Client: How does a binder grip a helical surface where greasy side chains lie among charged ones? The target is a bacterial Hpt domain-containing protein, and the binder is a 70-residue minibinder.

Target sequence: MSSTPIDVQAGIARIGDAEIWKEIVHDYIEVVEGLICEIGSSIRNQDALKLRQDAHAIKGSSLELQAGGMADLAAELEMMGRESRLDGSQEKYGQIQEEFRSLINFLSTTEGISVSG

Starting binder: DEKIAKEMLKALEEIFEEYGDEIDEEILKGRIEKLRKIYDETDPAAFILAYKIFIANLIRELKEARKAQQ

The two are predicted to dock like this:
């Protein structure tokens, strides 16, 4: 039983090249950070459509990179947006922020991928 | 990013024409349509990420298809 935020070897296998994977992971971190911020704003503004759209983008890229925790949480946020039921969205937003921090910490400590610039 | 994303969107039509015979046409068409929706619905940076992943997957699948032909 291992709770890893991202399955690096499976992600590299899916992308097909470790160097390309590394470049994509750096882009993923930047893009997802921005999308998470936008989700926070959409929840405050009760913009269910924007919430759905941004969560969908996080879910898709997370699945491609084998970041299962991110994908699961994004899928829940996407569902809330699709159903226009934002009860609980603030709690789920906090959970995806925490999962994202865990993913960044995992990459920096295990794979030596720096995200601090 | 907006300029780059726009050029990538235009390139999707060329990709379909170039590789539609080597990859399942319906699958490739479906993936391209998903990318078009991402372009329309999200920030350019999110589209660029999705495009890069699409290209990486395409390259991997083309390698696999060409191996199977041998």
């Amino acid at each position: 039983m291992s709770s890893t935020p991202i399955d690096v070897q499976a992600g590299i296998a899916r992308i097909g090249d470790a160097e390309i994977w590394k470049e994509i992971v750096h882009d993923y971190i930047e893009v997802v950070e921005g999308l998470i911020c936008e989700i926070g704003s959409s929840i405050r503004n009760q913009d269910a459509l924007k919430l759905r759209q941004d969560a969908h983008a996080i879910k898709g890229s997370s699945l491609e990179l084998q970041a299962g925790g991110m994908a699961d949480l994004a899928a829940e946020l996407e569902m809330m947006g699709r159903e226009s039921r934002l009860d609980g969205s603030q709690e789920k937003y906090g959970q995806i922020q925490e999962e994202f921090r865990s993913l960044i910490n995992f990459l920096s400590t295990t794979e030596g991928i720096s995200v601090s610039g | 990013d907006e300029k780059i994303a726009k050029e990538m969107l235009k390139a999707l039509e060329e990709i379909f024409e170039e590789y539609g015979d080597e990859i399942d046409e319906e699958i490739l068409k479906g993936r391209i349509e998903k990318l078009r929706k991402i372009y329309d619905e999200t920030d350019p940076a999110a589209f660029i990420l999705a495009y890069k992943i699409f290209i990486a997957n395409l390259i991997r699948e083309l390698k696999e298809a060409r191996k199977a032909q041998q």

Consultant: It has to cover hydrophobic groups without burying charges that lack a partner. All structures and outcomes here are computed predictions, not assay measurements. Initially, the binder's third helix lays Leu49, Ile53 and Ala56 across the site, while its Lys52 forms a salt bridge with target Asp27. Each variant is made from, and compared with, the best design so far, called the template.

Client: What do D43H and L49Q do?

Consultant: They are predicted to be severely damaging. In the template, loop residue Asp43 sits near the target's like-charged Glu38, and Leu49 rests on target Asp27, Tyr28 and Val31. The variant has no reliable placement. Polar glutamine may suit that largely greasy patch poorly, though the changes are not separated.

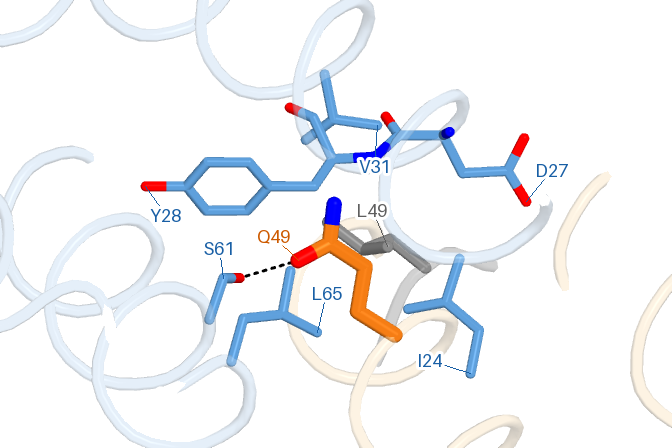
L49Q near target Asp27, Tyr28 and Val31, with the old side chain gray, the new one orange and target residues blue. Dashes in these pictures mark polar contacts in a single prediction; the text counts only contacts that most of the models share.

Client: What about A5V, T42H, A46T and I59L?

Consultant: This variant ranks far worse, and its binding mode is uncertain. Binder Ala5 and Ile59 have no consistent target contact, Thr42 grazes target Gln53, Asp54 and Ala57, and Ala46 brushes target Val31 and Leu35. Larger residues at 42 or 46 might crowd the interface, but these light contacts do not identify a cause.

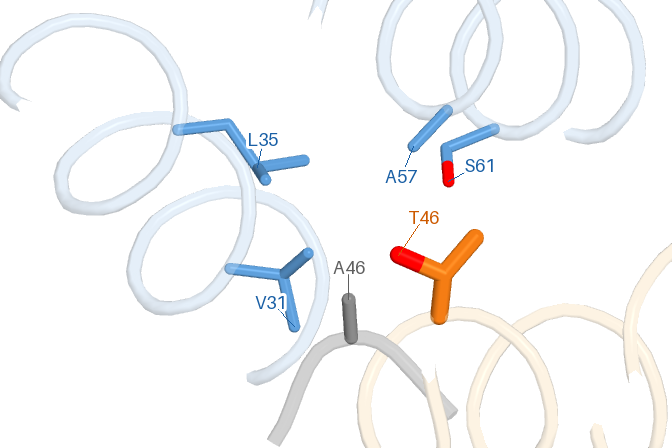
A46T beside target Val31 and Leu35.

Client: And L49F alone?

Consultant: Predicted affinity falls sharply. Leucine's contacts with target Asp27, Tyr28 and Val31 give way to no dependable arrangement. Phenylalanine is also hydrophobic, so I infer that shape matters here, and a rigid ring fits less well than leucine's branched tip.

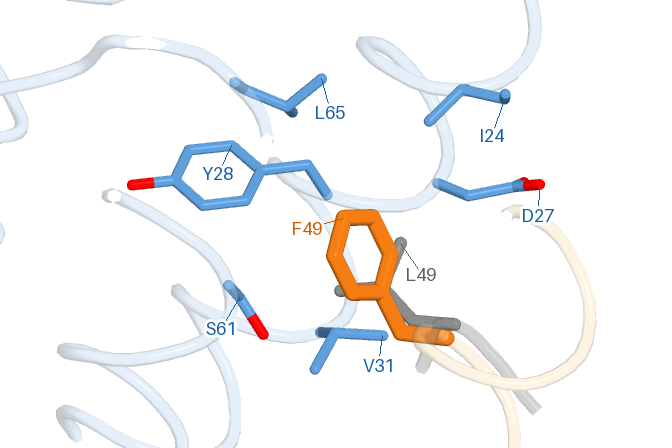
L49F with target Asp27, Tyr28 and Val31.

Client: How do D43E, A45E, A46M and A56E fare?

Consultant: They are predicted to destabilize the complex greatly, leaving the docking unresolved. Position 43 stays acidic near target Glu38. The replaced alanines all face hydrophobic target residues: Ala45 skims Val31, Ala46 skims Val31 and Leu35, and Ala56 sits against Ile15. Added bulk or charge could be costly at any of them.

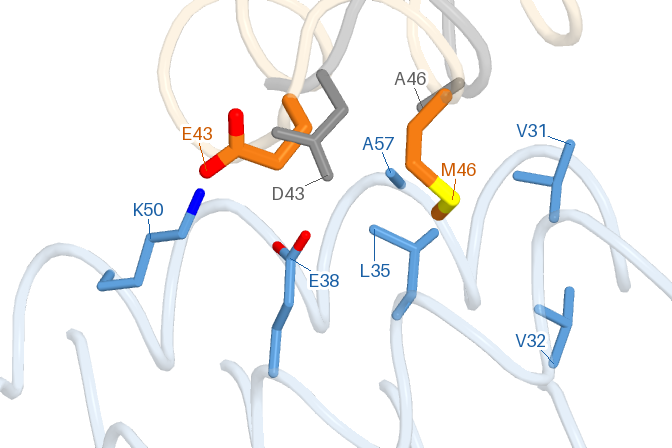
A46M and D43E overlaid on the template's pose, near target Val31, Leu35 and Glu38.

Client: Suppose we make E41W, L49Y, I53Y and R60S.

Consultant: That is predicted to diminish binding heavily, with no trustworthy pose. In the template, Glu41, on the second helix, touches target Gln53, Ile53 nestles against target Ile24, Ser61 and Glu64, and Arg60 hydrogen-bonds to the backbone of target Arg14. Tyrosines at 49 and 53 may overfill the center, although all the changes remain suspects.

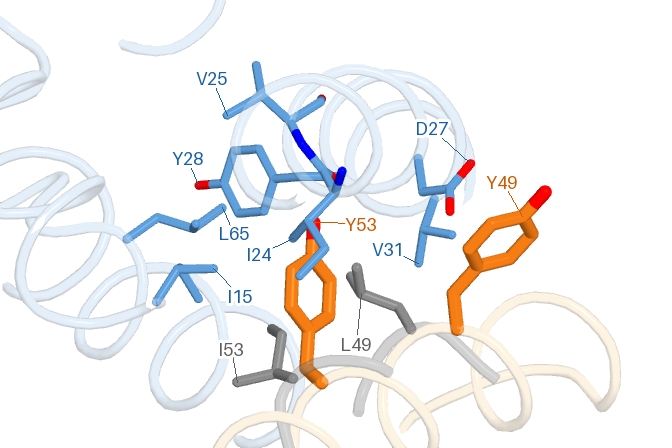
I53Y and L49Y overlaid on the template's pose, near target Ile24, Tyr28 and Val31.

Client: What happens with A46K and R60E?

Consultant: The pair ranks much worse and cannot be placed with confidence. Lysine brings a charge to where alanine borders target Val31 and Leu35. Glutamate cannot donate a hydrogen bond to the target's Arg14 backbone as arginine can. Either could be responsible.

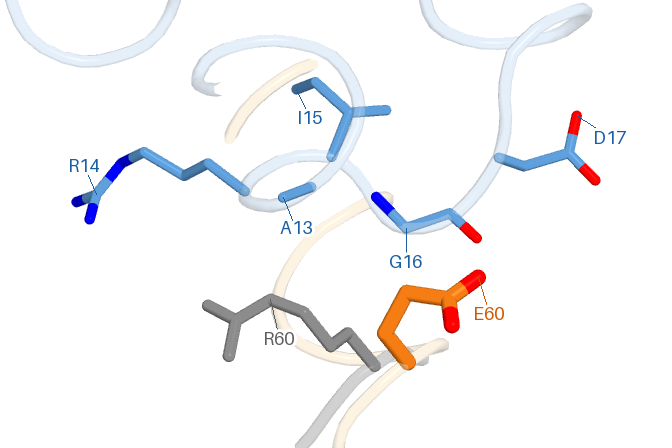
R60E overlaid on the template's pose, near target Ala13, Arg14 and Gly16.

Client: What about N57T with R60N?

Consultant: They are predicted to boost binding, and this variant becomes the template. Binder position 57 trades a hydrogen bond to target Glu64 for contact with target Arg14 and Ile15. Asn60 hydrogen-bonds to the target backbone at Ala13 as well as Arg14, and lies against Ile15 and Gly16. Binder Glu61 gains a salt bridge with Arg14, though binder Arg31 also approaches that positive charge. Together, the shorter or more compact side chains seem to allow a closer fit.

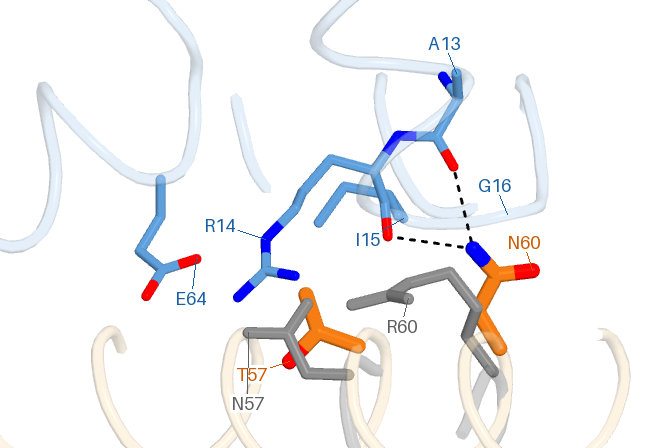
R60N and N57T with target Ala13, Arg14, Ile15, Gly16 and Glu64.

Client: And A45L with L49F on that template?

Consultant: Predicted affinity drops steeply, and no clear pose emerges. Both changes add bulk beside target Val31. Since L49F alone ranks far worse on the starting design, it may suffice here too, so we learn little about Leu45.

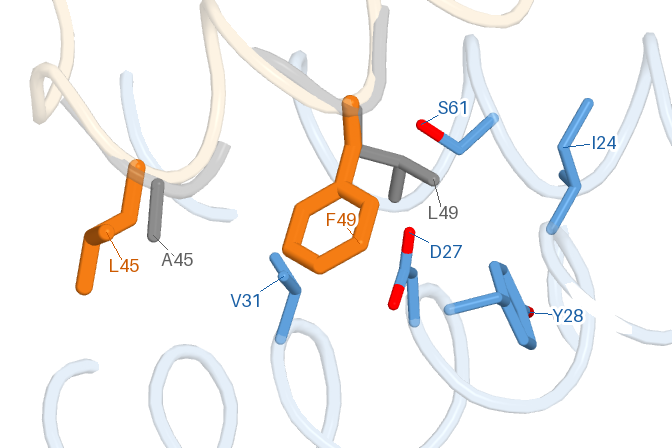
L49F and A45L overlaid on the template's pose, near target Asp27, Tyr28 and Val31.

Client: What does E41Q do?

Consultant: It is predicted to be tolerated, ranking about level, so the template keeps Glu41. Both side chains lean on target Gln53. Glutamine has glutamate's length without its charge, suggesting the charge is dispensable here.

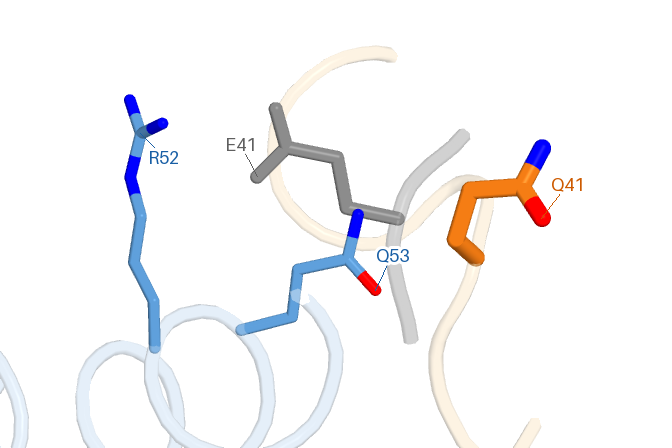
E41Q beside target Arg52 and Gln53.

Client: And K10E?

Consultant: This change is predicted to be advantageous and is carried forward. Position 10 is on the binder's first helix, and neither residue makes lasting contact with the target. The contacts do not explain the gain.

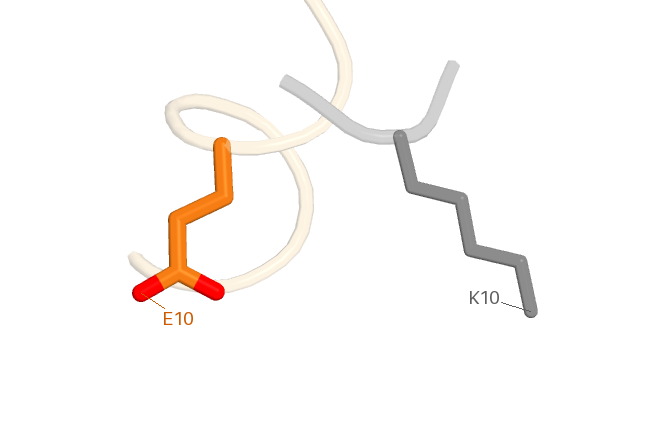
K10E with the old binder overlaid on the new pose and no target residue close enough to draw.

Client: How about I53L and N60Y?

Consultant: Together they are predicted to be very damaging, and the binder's position becomes doubtful. Leucine shifts the branch point of the side chain facing target Ile24, Ser61 and Glu64. Tyrosine replaces the small amide bonded to the target's Ala13 and Arg14 backbone. Losing that close fit is plausible, but neither change is tested alone.

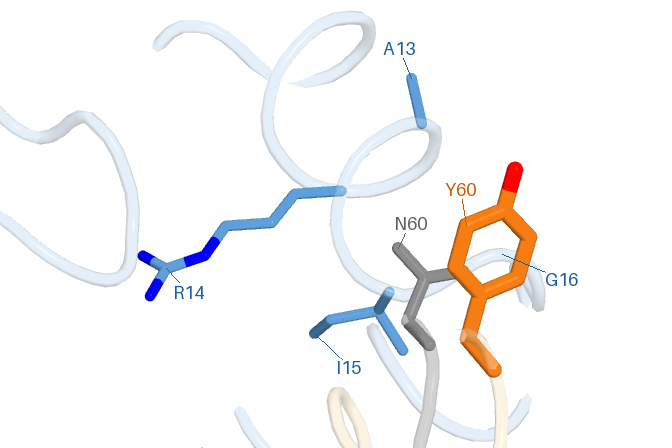
N60Y near target Ala13, Arg14, Ile15 and Gly16.

Client: What comes of D43E, L49T, N60D and K63L?

Consultant: The variant ranks far worse, without a credible docked structure. Threonine is shorter and more polar than the leucine covering target Tyr28 and Val31, and aspartate lacks asparagine's hydrogen-bond donor for the target backbone. These seem likelier causes than keeping an acid near target Glu38 or replacing binder Lys63, which has no stable contact.

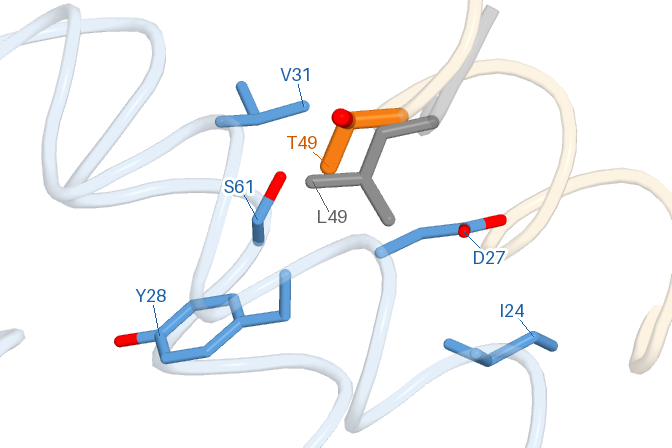
L49T overlaid on the template's pose, near target Asp27, Tyr28 and Val31.

Client: And K34N, T57M, A65N and Q69K?

Consultant: Predicted affinity is essentially unchanged, so the template stays. Met57 keeps contact with target Arg14 and reaches Glu64 instead of Ile15, perhaps an even exchange. Asn34, on the second helix, newly brushes target His56, while binder positions 65 and 69 remain out of steady contact.

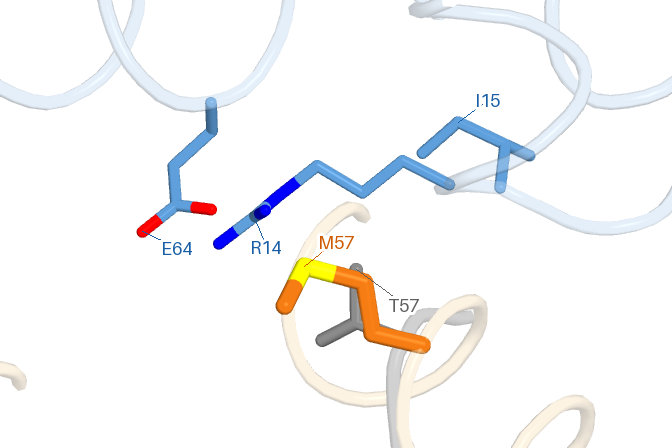
T57M among target Arg14, Ile15 and Glu64.

Client: What about E41R and T42S?

Consultant: They are predicted to diminish binding. Arg41 loses glutamate's contact with target Gln53. Thr42 rests on target Ala57 in this template, whereas Ser42, a methyl group smaller, only grazes Gln53. Binder Tyr39 now meets Ala57 and binder Arg31 no longer sits near target Arg14, but apparently neither compensates.

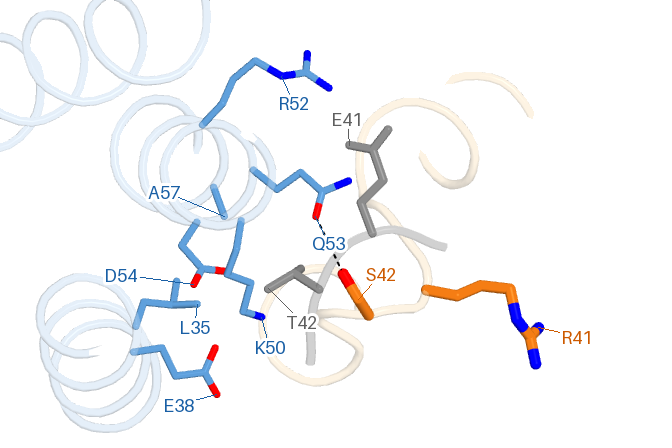
T42S and E41R near target Gln53, Asp54 and Ala57.

Client: How do K3E, T42Q, A45K and A50F fare?

Consultant: This variant ranks better and becomes the template. Gln42 keeps the contact with target Ala57 and adds hydrogen bonds to target Asp54 and the Gln53 backbone. Lys45 goes from alanine's slight touch on target Val31 to a salt bridge with Glu30. Phe50 covers target Ala57, Gly60 and Ser61, which alanine does not steadily reach; such small residues plausibly leave room for a ring. Binder Lys52 also gains contact with target Ile24, while position 3 stays off the interface. No change can take the credit alone.

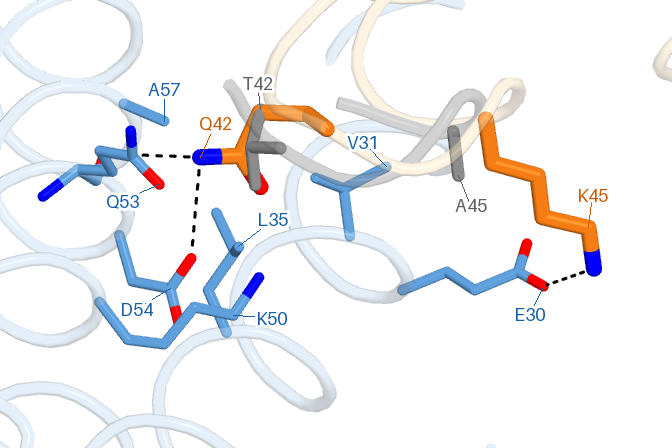
T42Q and A45K with target Glu30, Gln53, Asp54 and Ala57.

Client: And E41N?

Consultant: It is predicted to destabilize the complex substantially. Asn41 only skims target Gln53, and neighboring binder Gln42 loses its hydrogen bonds and its contact with target Ala57. Since glutamine is tolerated at 41 in an earlier template, I suspect reach matters more than charge, with the shorter side chain letting the loop slip.

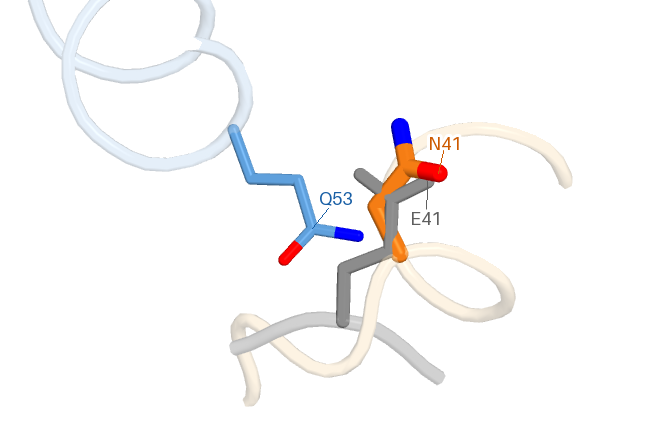
E41N beside target Gln53.

Client: What do K63R and Q69R do?

Consultant: They are predicted to be neutral, and neither is kept. Arg63 preserves lysine's charge and picks up only a faint touch on target Gly16. Binder position 69 still has no regular partner.

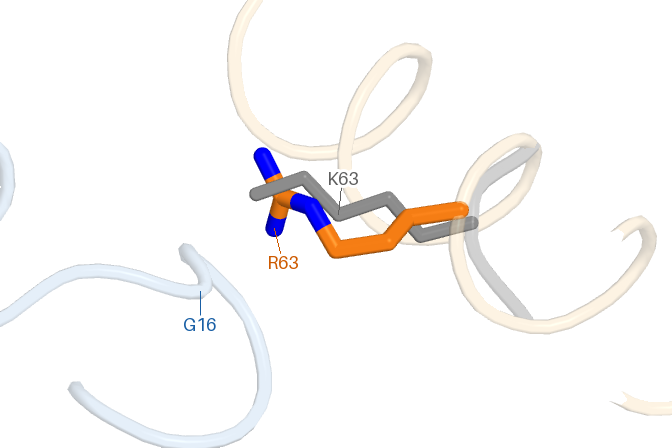
K63R near target Gly16.

Client: What about E41Y, Q42I, A46S and L49V?

Consultant: Predicted affinity falls a long way. Tyr41 keeps target Gln53 and adds a hydrogen bond to His56, and binder Ile53 gains target Leu65. Ser46 lightly touches target Leu35 as well as Val31, and Val49 retains leucine's partners, though it is shorter. Ile42 still meets target Ala57 but forfeits glutamine's hydrogen bonds. That loss, or a looser fit at 49, may outweigh the additions.

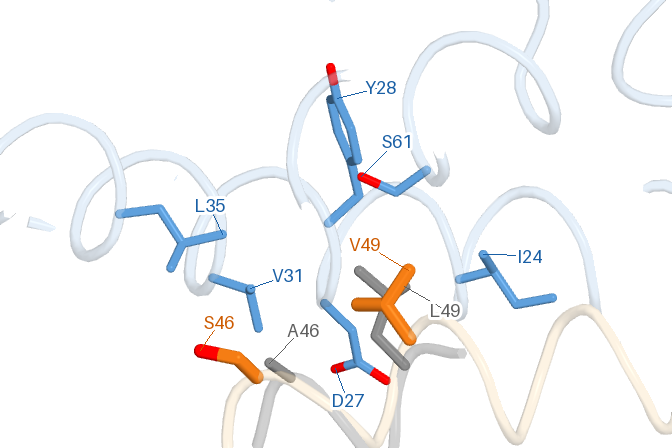
L49V and A46S near target Asp27, Tyr28, Val31 and Leu35.

Client: Which design is best overall?

Consultant: The one carrying K3E, K10E, T42Q, A45K, A50F, N57T and R60N. It ranks far better than the start, with a confidently predicted interface.

Final binder: DEEIAKEMLEALEEIFEEYGDEIDEEILKGRIEKLRKIYDEQDPKAFILFYKIFIATLINELKEARKAQQ

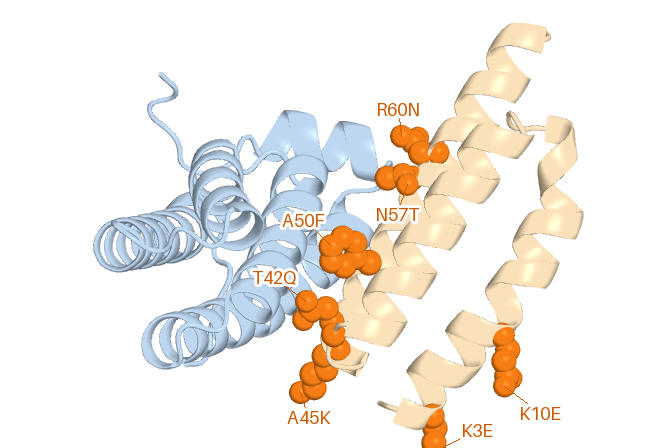
The final complex, with the target pale blue, the binder pale orange and side chains that differ from the start as orange spheres.

Client: So what does this target want from a binder?

Consultant: The predictions favor a fitted hydrophobic center on the binder's third helix: Leu49 against target Tyr28 and Val31, Ile53 against Ile24, a small Ala56 against Ile15, and Phe50 over Ala57, Gly60 and Ser61.

Around it, they favor matched polar partners. Binder Lys45 pairs with target Glu30, Lys52 with Glu23 and Asp27, and Glu61 with Arg14, which Thr57 also touches. Amides at binder positions 42 and 60 bond to the target backbone at either end of the site, and position 41 seems to need the reach of glutamate or glutamine.

The clearest things to avoid are phenylalanine at 49 and asparagine at 41, each predicted to be damaging alone. Other replacements at 49, and changes at 46, 53 or 56, appear only in combinations that rank far worse, so they call for caution without being individually ruled out.